# A nanobody against bacterial acylphosphatase

The target is a bacterial acylphosphatase: MAVKSYKAVIKGIVQGVNFRNFTKLEADRIGIKGYVRNTADGHVEAFLEGEEDLIREIVSIVHTGPLHSTVNEVKLYEQKNLSNFKDFKVIR

The starting nanobody, numbered sequentially along its chain: QLQLVESGGGLVQAGGSLRLSCTASGSTFAMGWFRQGPGKEREFVAVIIVESGRTYYVDSVKGRFTISRDNAKNTLYLQMNSLKSEDTAVYYCAAVKSFVNGKLYWGKGTRVTVSS

All structures and binding outcomes here are computed predictions, and none has been measured.

## V96Y/F99H

The starting nanobody is our first template, and both mutations fall in its CDR3. V96 rests against target H63, while F99 sits among target Y6, I55, R56, V59 and L76.

The variant is predicted to bind far worse and is set aside. It cannot be placed reliably on the target. Tyrosine may crowd H63, or histidine may be too polar for the largely hydrophobic site around F99, but the effects cannot be separated.

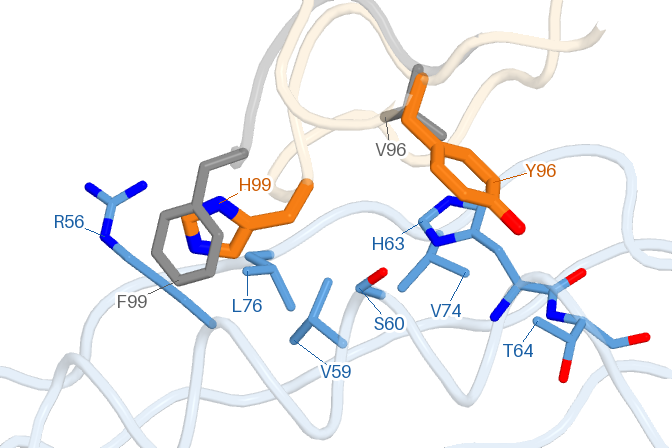
V96Y/F99H laid onto the template's pose near target R56, V59, H63 and L76, with old side chains gray, new ones orange and target residues blue. Each close-up shows one of several predicted models, with close polar atoms joined by dashes; a bond that most other predictions lack is treated as absent in the text.

## I49M/L104R

In CDR2, I49 lies against E57 and S60 on a target helix. In CDR3, L104 touches target H63 and makes a backbone hydrogen bond with target N72.

This pair is expected to enhance affinity and becomes the template. M49 extends its reach to target R56. R104 keeps leucine's contacts, leans on N72 and hydrogen-bonds to the H63 backbone. Elsewhere, binder Y56 switches from target E57 to E26, and binder G102 loses a bond to H63. Either longer side chain could account for the gain.

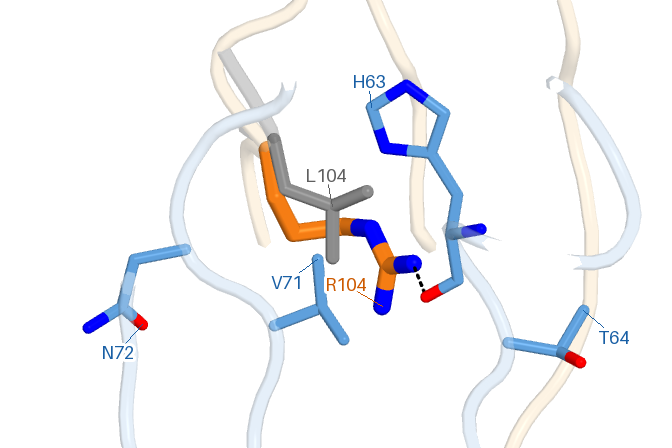
L104R beside target H63, T64, V71 and N72.

## V100F

Binder V100 pairs its backbone with L76 on a target strand and also rests against that residue.

Phenylalanine is predicted to weaken binding sharply, so valine stays. The backbone bond survives, but the ring contacts target Y6 instead of L76. Binder F29 and R104 also lose their packing against target V59 and H63, respectively, suggesting that the extra bulk shifts the nanobody's seating.

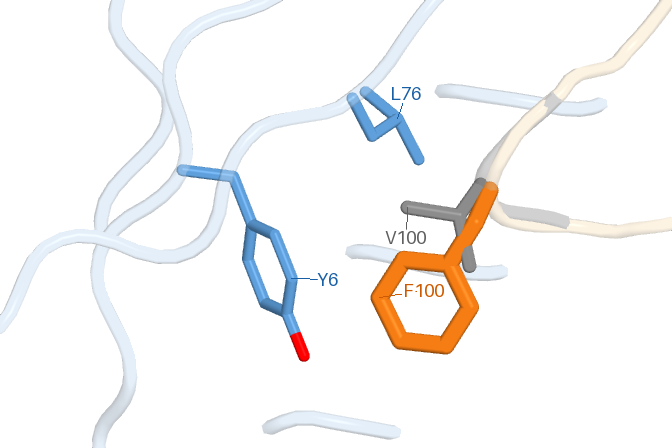
V100F with target Y6 and L76.

## G102N

Further along CDR3, G102 makes a backbone hydrogen bond to V74 on the same target strand.

By the score, asparagine is far inferior, and the template stands. No dependable pose emerges. The strand pairing may leave little room for a side chain, or may need backbone angles that glycine adopts most easily.

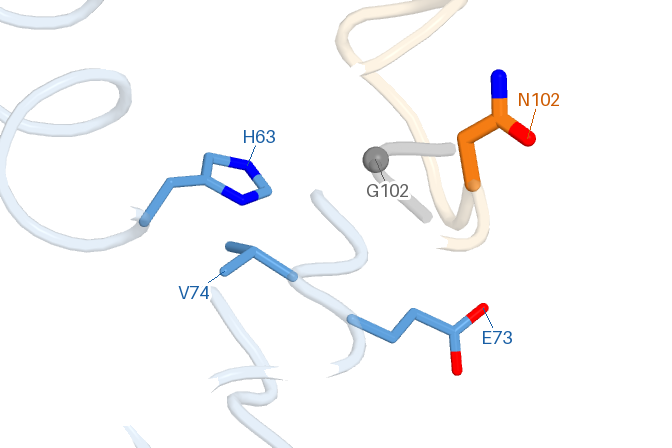
G102N laid onto the template's pose, near target H63, E73 and V74.

## M49I/V100F

Binder M49, which spans target R56, E57 and S60, reverts to isoleucine, while V100, the partner of target L76, becomes phenylalanine.

The combination is expected to reduce affinity and is dropped. I49 touches only S60, and F100 again trades L76 packing for target Y6. The penalty is smaller than for V100F alone, which the contacts do not explain and which cautions against crediting methionine with the earlier gain.

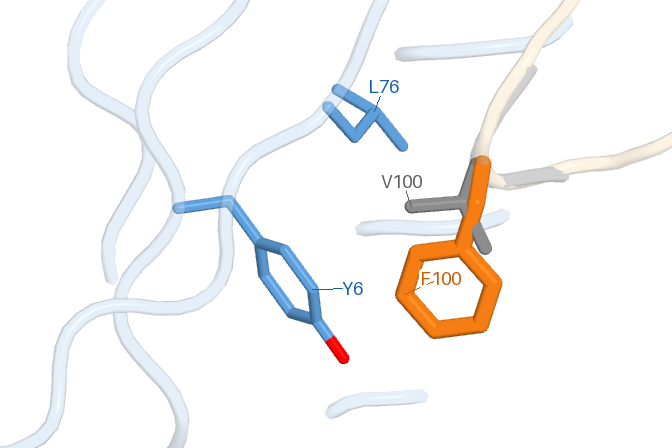
V100F in the double variant, beside target Y6 and L76.

## R104N

Binder R104 lies against target H63 and N72 and hydrogen-bonds to the backbone of each.

Asparagine is predicted to strengthen binding and enters the template. It retains both bonds and adds others to the H63 side chain and the backbone of target V71, while binder Y56 returns from target E26 to E57. A short amide can both donate and accept hydrogen bonds, which probably suits this exposed backbone better than a long, flexible arginine.

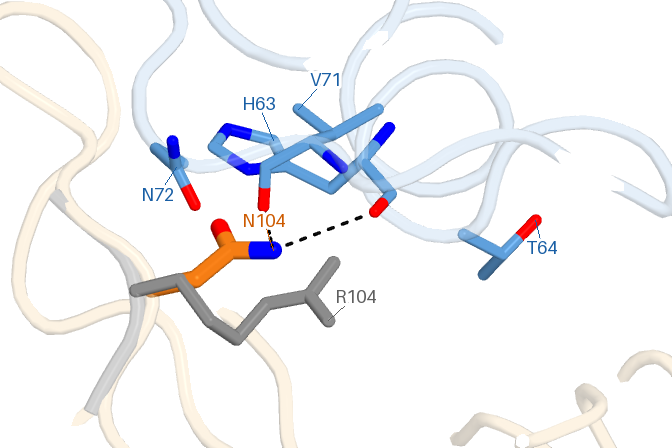
R104N among target H63, T64, V71 and N72.

## G102L

Leucine replaces binder G102, whose contact is the backbone bond to target V74.

The mutation is predicted to be strongly deleterious, so glycine remains. The complex cannot be modelled with confidence. Since polar and hydrophobic replacements fare alike, the likely problem is space or backbone geometry.

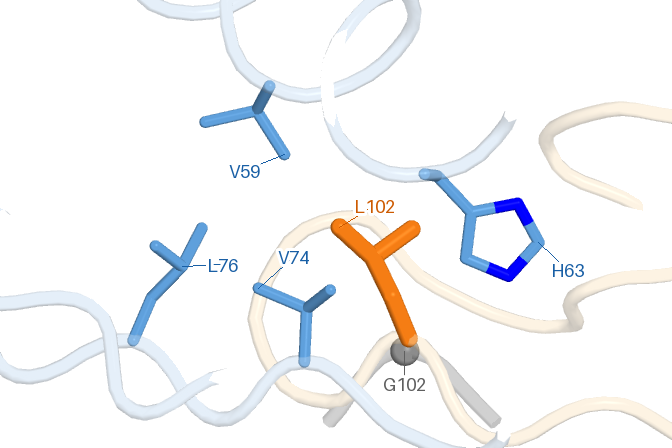
G102L with target V59, H63, V74 and L76.

## F29Y/N101D

F29, in CDR1, lies across target R56, V59 and S60. N101, in CDR3, only grazes target V74 and K75.

Together the mutations are expected to reduce affinity greatly, and neither is kept. Y29 preserves the packing and adds hydrogen bonds to the R56 and S60 backbone, but D101 brings a negative charge near target E73. Repulsion is a plausible cause, although burying the tyrosine hydroxyl may also carry a cost.

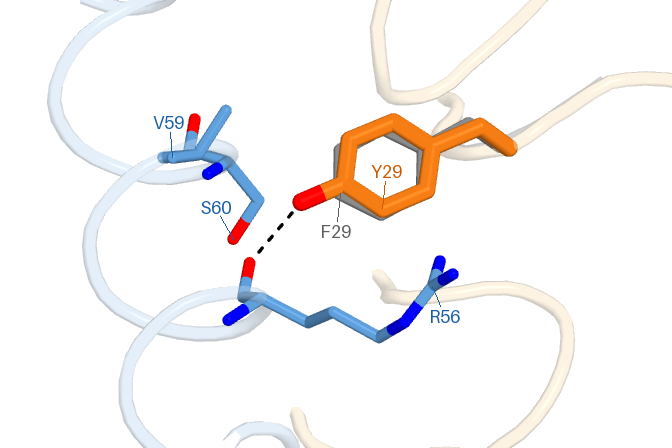
F29Y against target R56, V59 and S60.

## V47N/R54K

V47, at the approach to CDR2, touches target T64. R54, within the loop, lies against target E57 and forms a salt bridge with it.

This variant is superior by the score and takes over as the template. N47 still touches T64, K54 preserves the packing and salt bridge, and binder Y56 moves back to target E26. With so little changed, the contacts neither explain the gain nor assign it to one mutation.

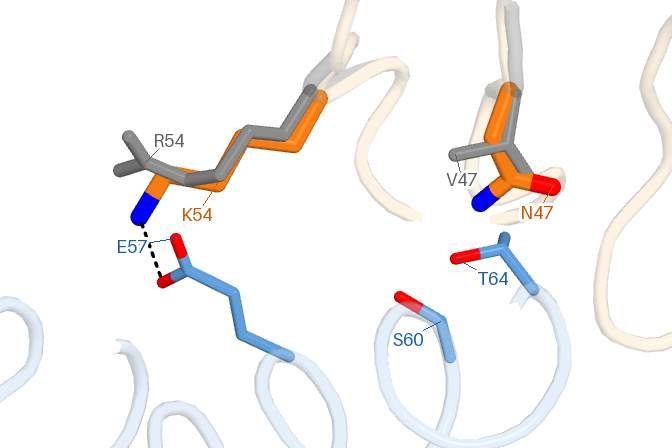
V47N/R54K with target E57, S60 and T64.

## G102F/N104Y

Binder G102 pairs with target V74, and N104 hydrogen-bonds to target H63, V71 and N72.

With both aromatics, the nanobody is predicted to bind much worse, leaving the template unchanged. F102 keeps the V74 bond and settles against target V59, S60 and H63, but Y104 merely rests on H63, without any of asparagine's hydrogen bonds. Binder F29 and F34 also lose contacts with the helix. The new packing probably cannot repay these losses.

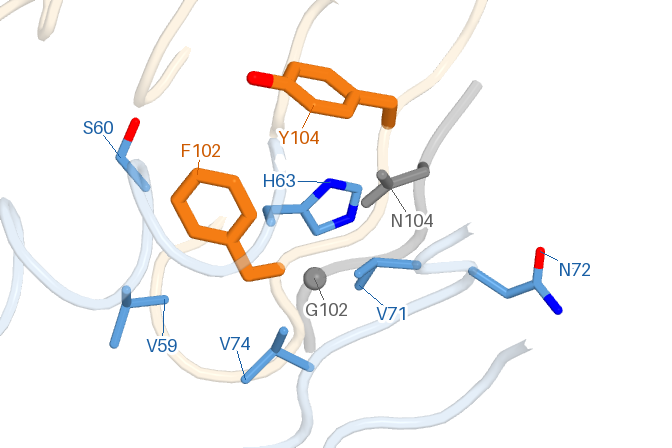
G102F/N104Y near target V59, S60, H63, V71, N72 and V74.

## F99V

Binder F99 bridges the target's helix (I55, R56, V59) and sheet (Y6, L76).

Valine is predicted to weaken binding severely and is discarded. It reaches only R56, and binder F29 and K54 lose some packing too. Hydrophobicity alone seems insufficient here, since valine lacks the ring's reach into the groove.

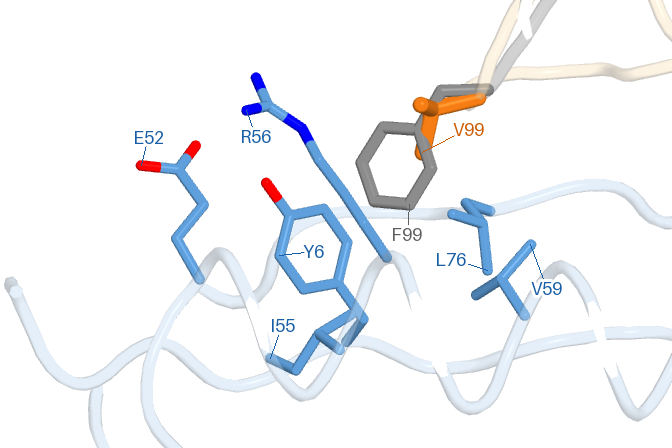
F99V with target Y6, I55, R56, V59 and L76.

## F99Y/N104Y

Tyrosines replace binder F99, in the groove between target helix and sheet, and N104, which bonds to target H63, V71 and N72.

The result is far inferior by the score and is not carried forward. There is no trustworthy pose to inspect. A hydroxyl may be unwelcome in the groove, but N104Y also appeared in an earlier steep decline and could be responsible.

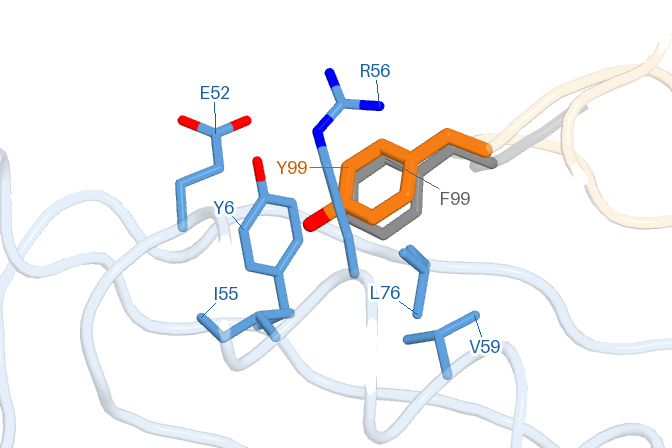
F99Y near target Y6, I55, R56, V59 and L76.

## N47Y

Binder N47 contacts T64 at the end of the target helix.

Tyrosine is predicted to be deleterious, and the template keeps asparagine. The ring adds contacts with target S60 and H63, but binder N104 loses its bond to the H63 backbone and binder Y56 swaps target E26 for E57. The bulk may gain surface at the expense of neighbouring hydrogen bonds.

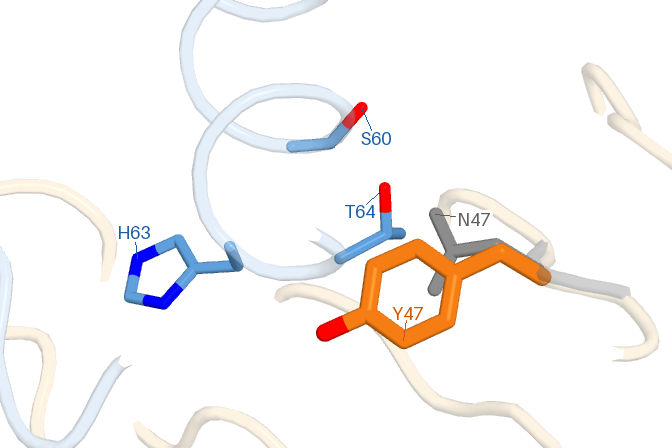
N47Y beside target S60, H63 and T64.

## N47H/F99G

Histidine replaces binder N47, next to target T64, and glycine replaces F99, which contacts target Y6, I55, R56, V59 and L76.

The variant is predicted to bind worse and is passed over. G99 makes no lasting contact, while H47 hydrogen-bonds to target S60 and touches S60, I61 and T64. Emptying the groove probably drives the loss. The drop is milder than with F99V, so histidine may compensate, although its effect is not isolated.

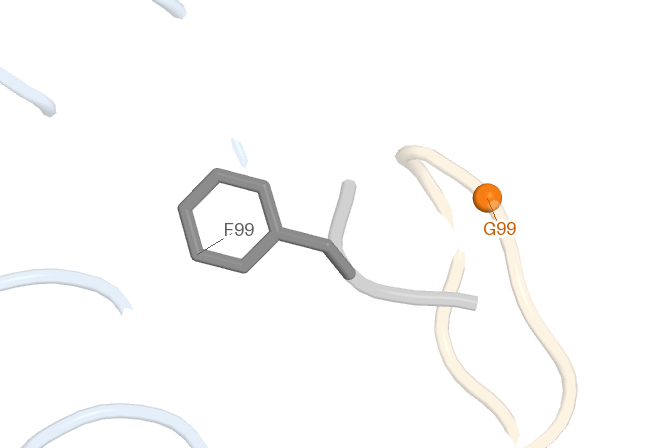
F99G, with the template laid onto the variant's pose and no target residue near enough to draw.

## V100E/N104L

Binder V100 pairs with the backbone of target L76, while N104 ties together target H63, V71 and N72.

These mutations are expected to reduce affinity, and the template holds. The backbone bonds to L76 and N72 persist, but E100 sits near target E78, and L104 offers only packing against H63 in place of the amide's hydrogen bonds. Repulsion and the lost bonds could both contribute, despite new bonds from binder N47 and G102 to the helix.

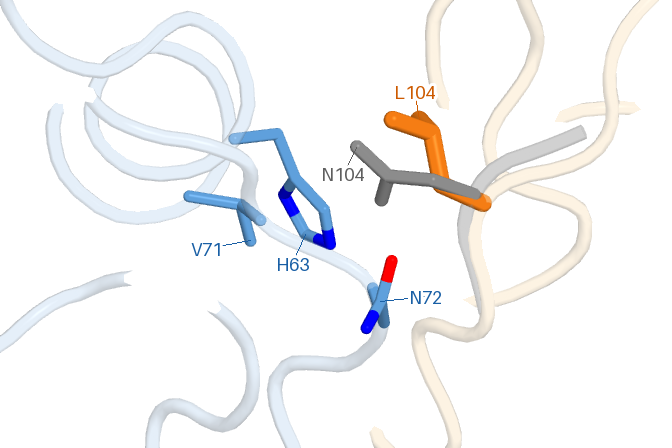
N104L with target H63, V71 and N72.

## Y56F/N101L

Binder Y56, just past CDR2, hydrogen-bonds to target E26 and leans on target I61. Binder N101 makes only glancing contact with target V74 and K75.

The pair is predicted to be highly deleterious and is not adopted. F56 lies against target E57 and I61 but has no hydroxyl to offer E26, and L101 touches K75. Losing that bond may matter, as may replacing a turn-friendly asparagine with leucine.

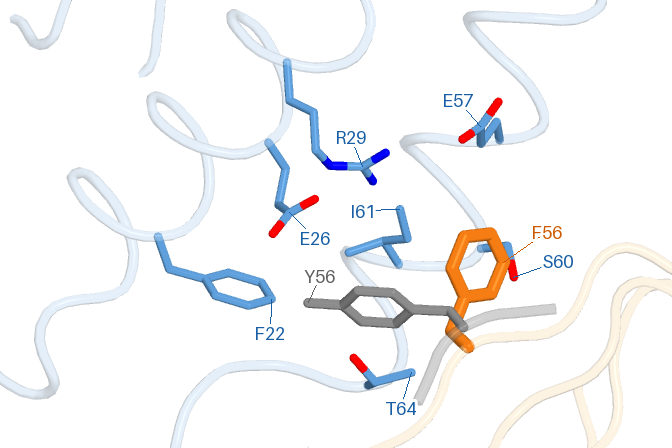
Y56F among target F22, E26, R29, E57 and I61.

## Y56D/K103Y

Aspartate replaces binder Y56, the partner of target E26 and I61. Tyrosine replaces K103 in CDR3, which only brushes target N72 and E73.

This variant is predicted to bind far worse, so the template is retained. Its placement is too uncertain to read contacts. Aspartate would remove the ring and put an acid near E26, while losing the lysine removes a positive charge near E73. Either could be costly on this acidic surface.

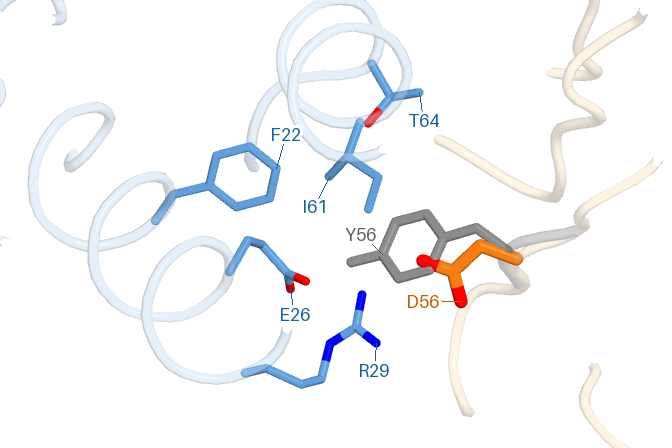
Y56D laid onto the template's pose, near target F22, E26, R29, I61 and T64.

## The resulting design: V47N/I49M/R54K/L104N

The best design has a confidently modelled interface and is predicted to bind far better than the starting nanobody: QLQLVESGGGLVQAGGSLRLSCTASGSTFAMGWFRQGPGKEREFVANIMVESGKTYYVDSVKGRFTISRDNAKNTLYLQMNSLKSEDTAVYYCAAVKSFVNGKNYWGKGTRVTVSS

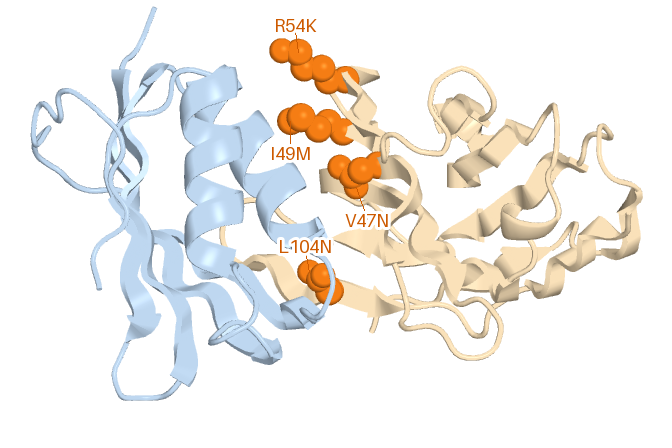
The whole complex, with the target pale blue, the nanobody pale orange and side chains that differ from the start as orange spheres.

## What this target wants from a binder

The predictions favor a CDR3 that runs along the target's strand, with the backbone at binder positions 100, 102 and 104 bonded to target L76, V74 and N72. Within that loop they prefer phenylalanine at 99 to fill the hydrophobic groove, a compact valine at 100, glycine at 102, and asparagine at 104 to hydrogen-bond with target H63 and V71. Single mutations support each of these preferences.

Along the target's helices, the favored binder has F29 and M49 for packing, a modest side chain such as asparagine at 47, a positive charge at 54 facing target E57, and Y56 within hydrogen-bonding reach of target E26 or E57. These preferences are less certain because they rest mostly on paired mutations.

The predictions argue against shrinking binder F99, adding a side chain at 102, or placing a large aromatic ring at 47 or 100, and probably at 104. Acidic residues near target E26, E73 or E78 also look unfavorable. Extra contacts seem worth little when they disturb the groove packing or the hydrogen bonds along the strand.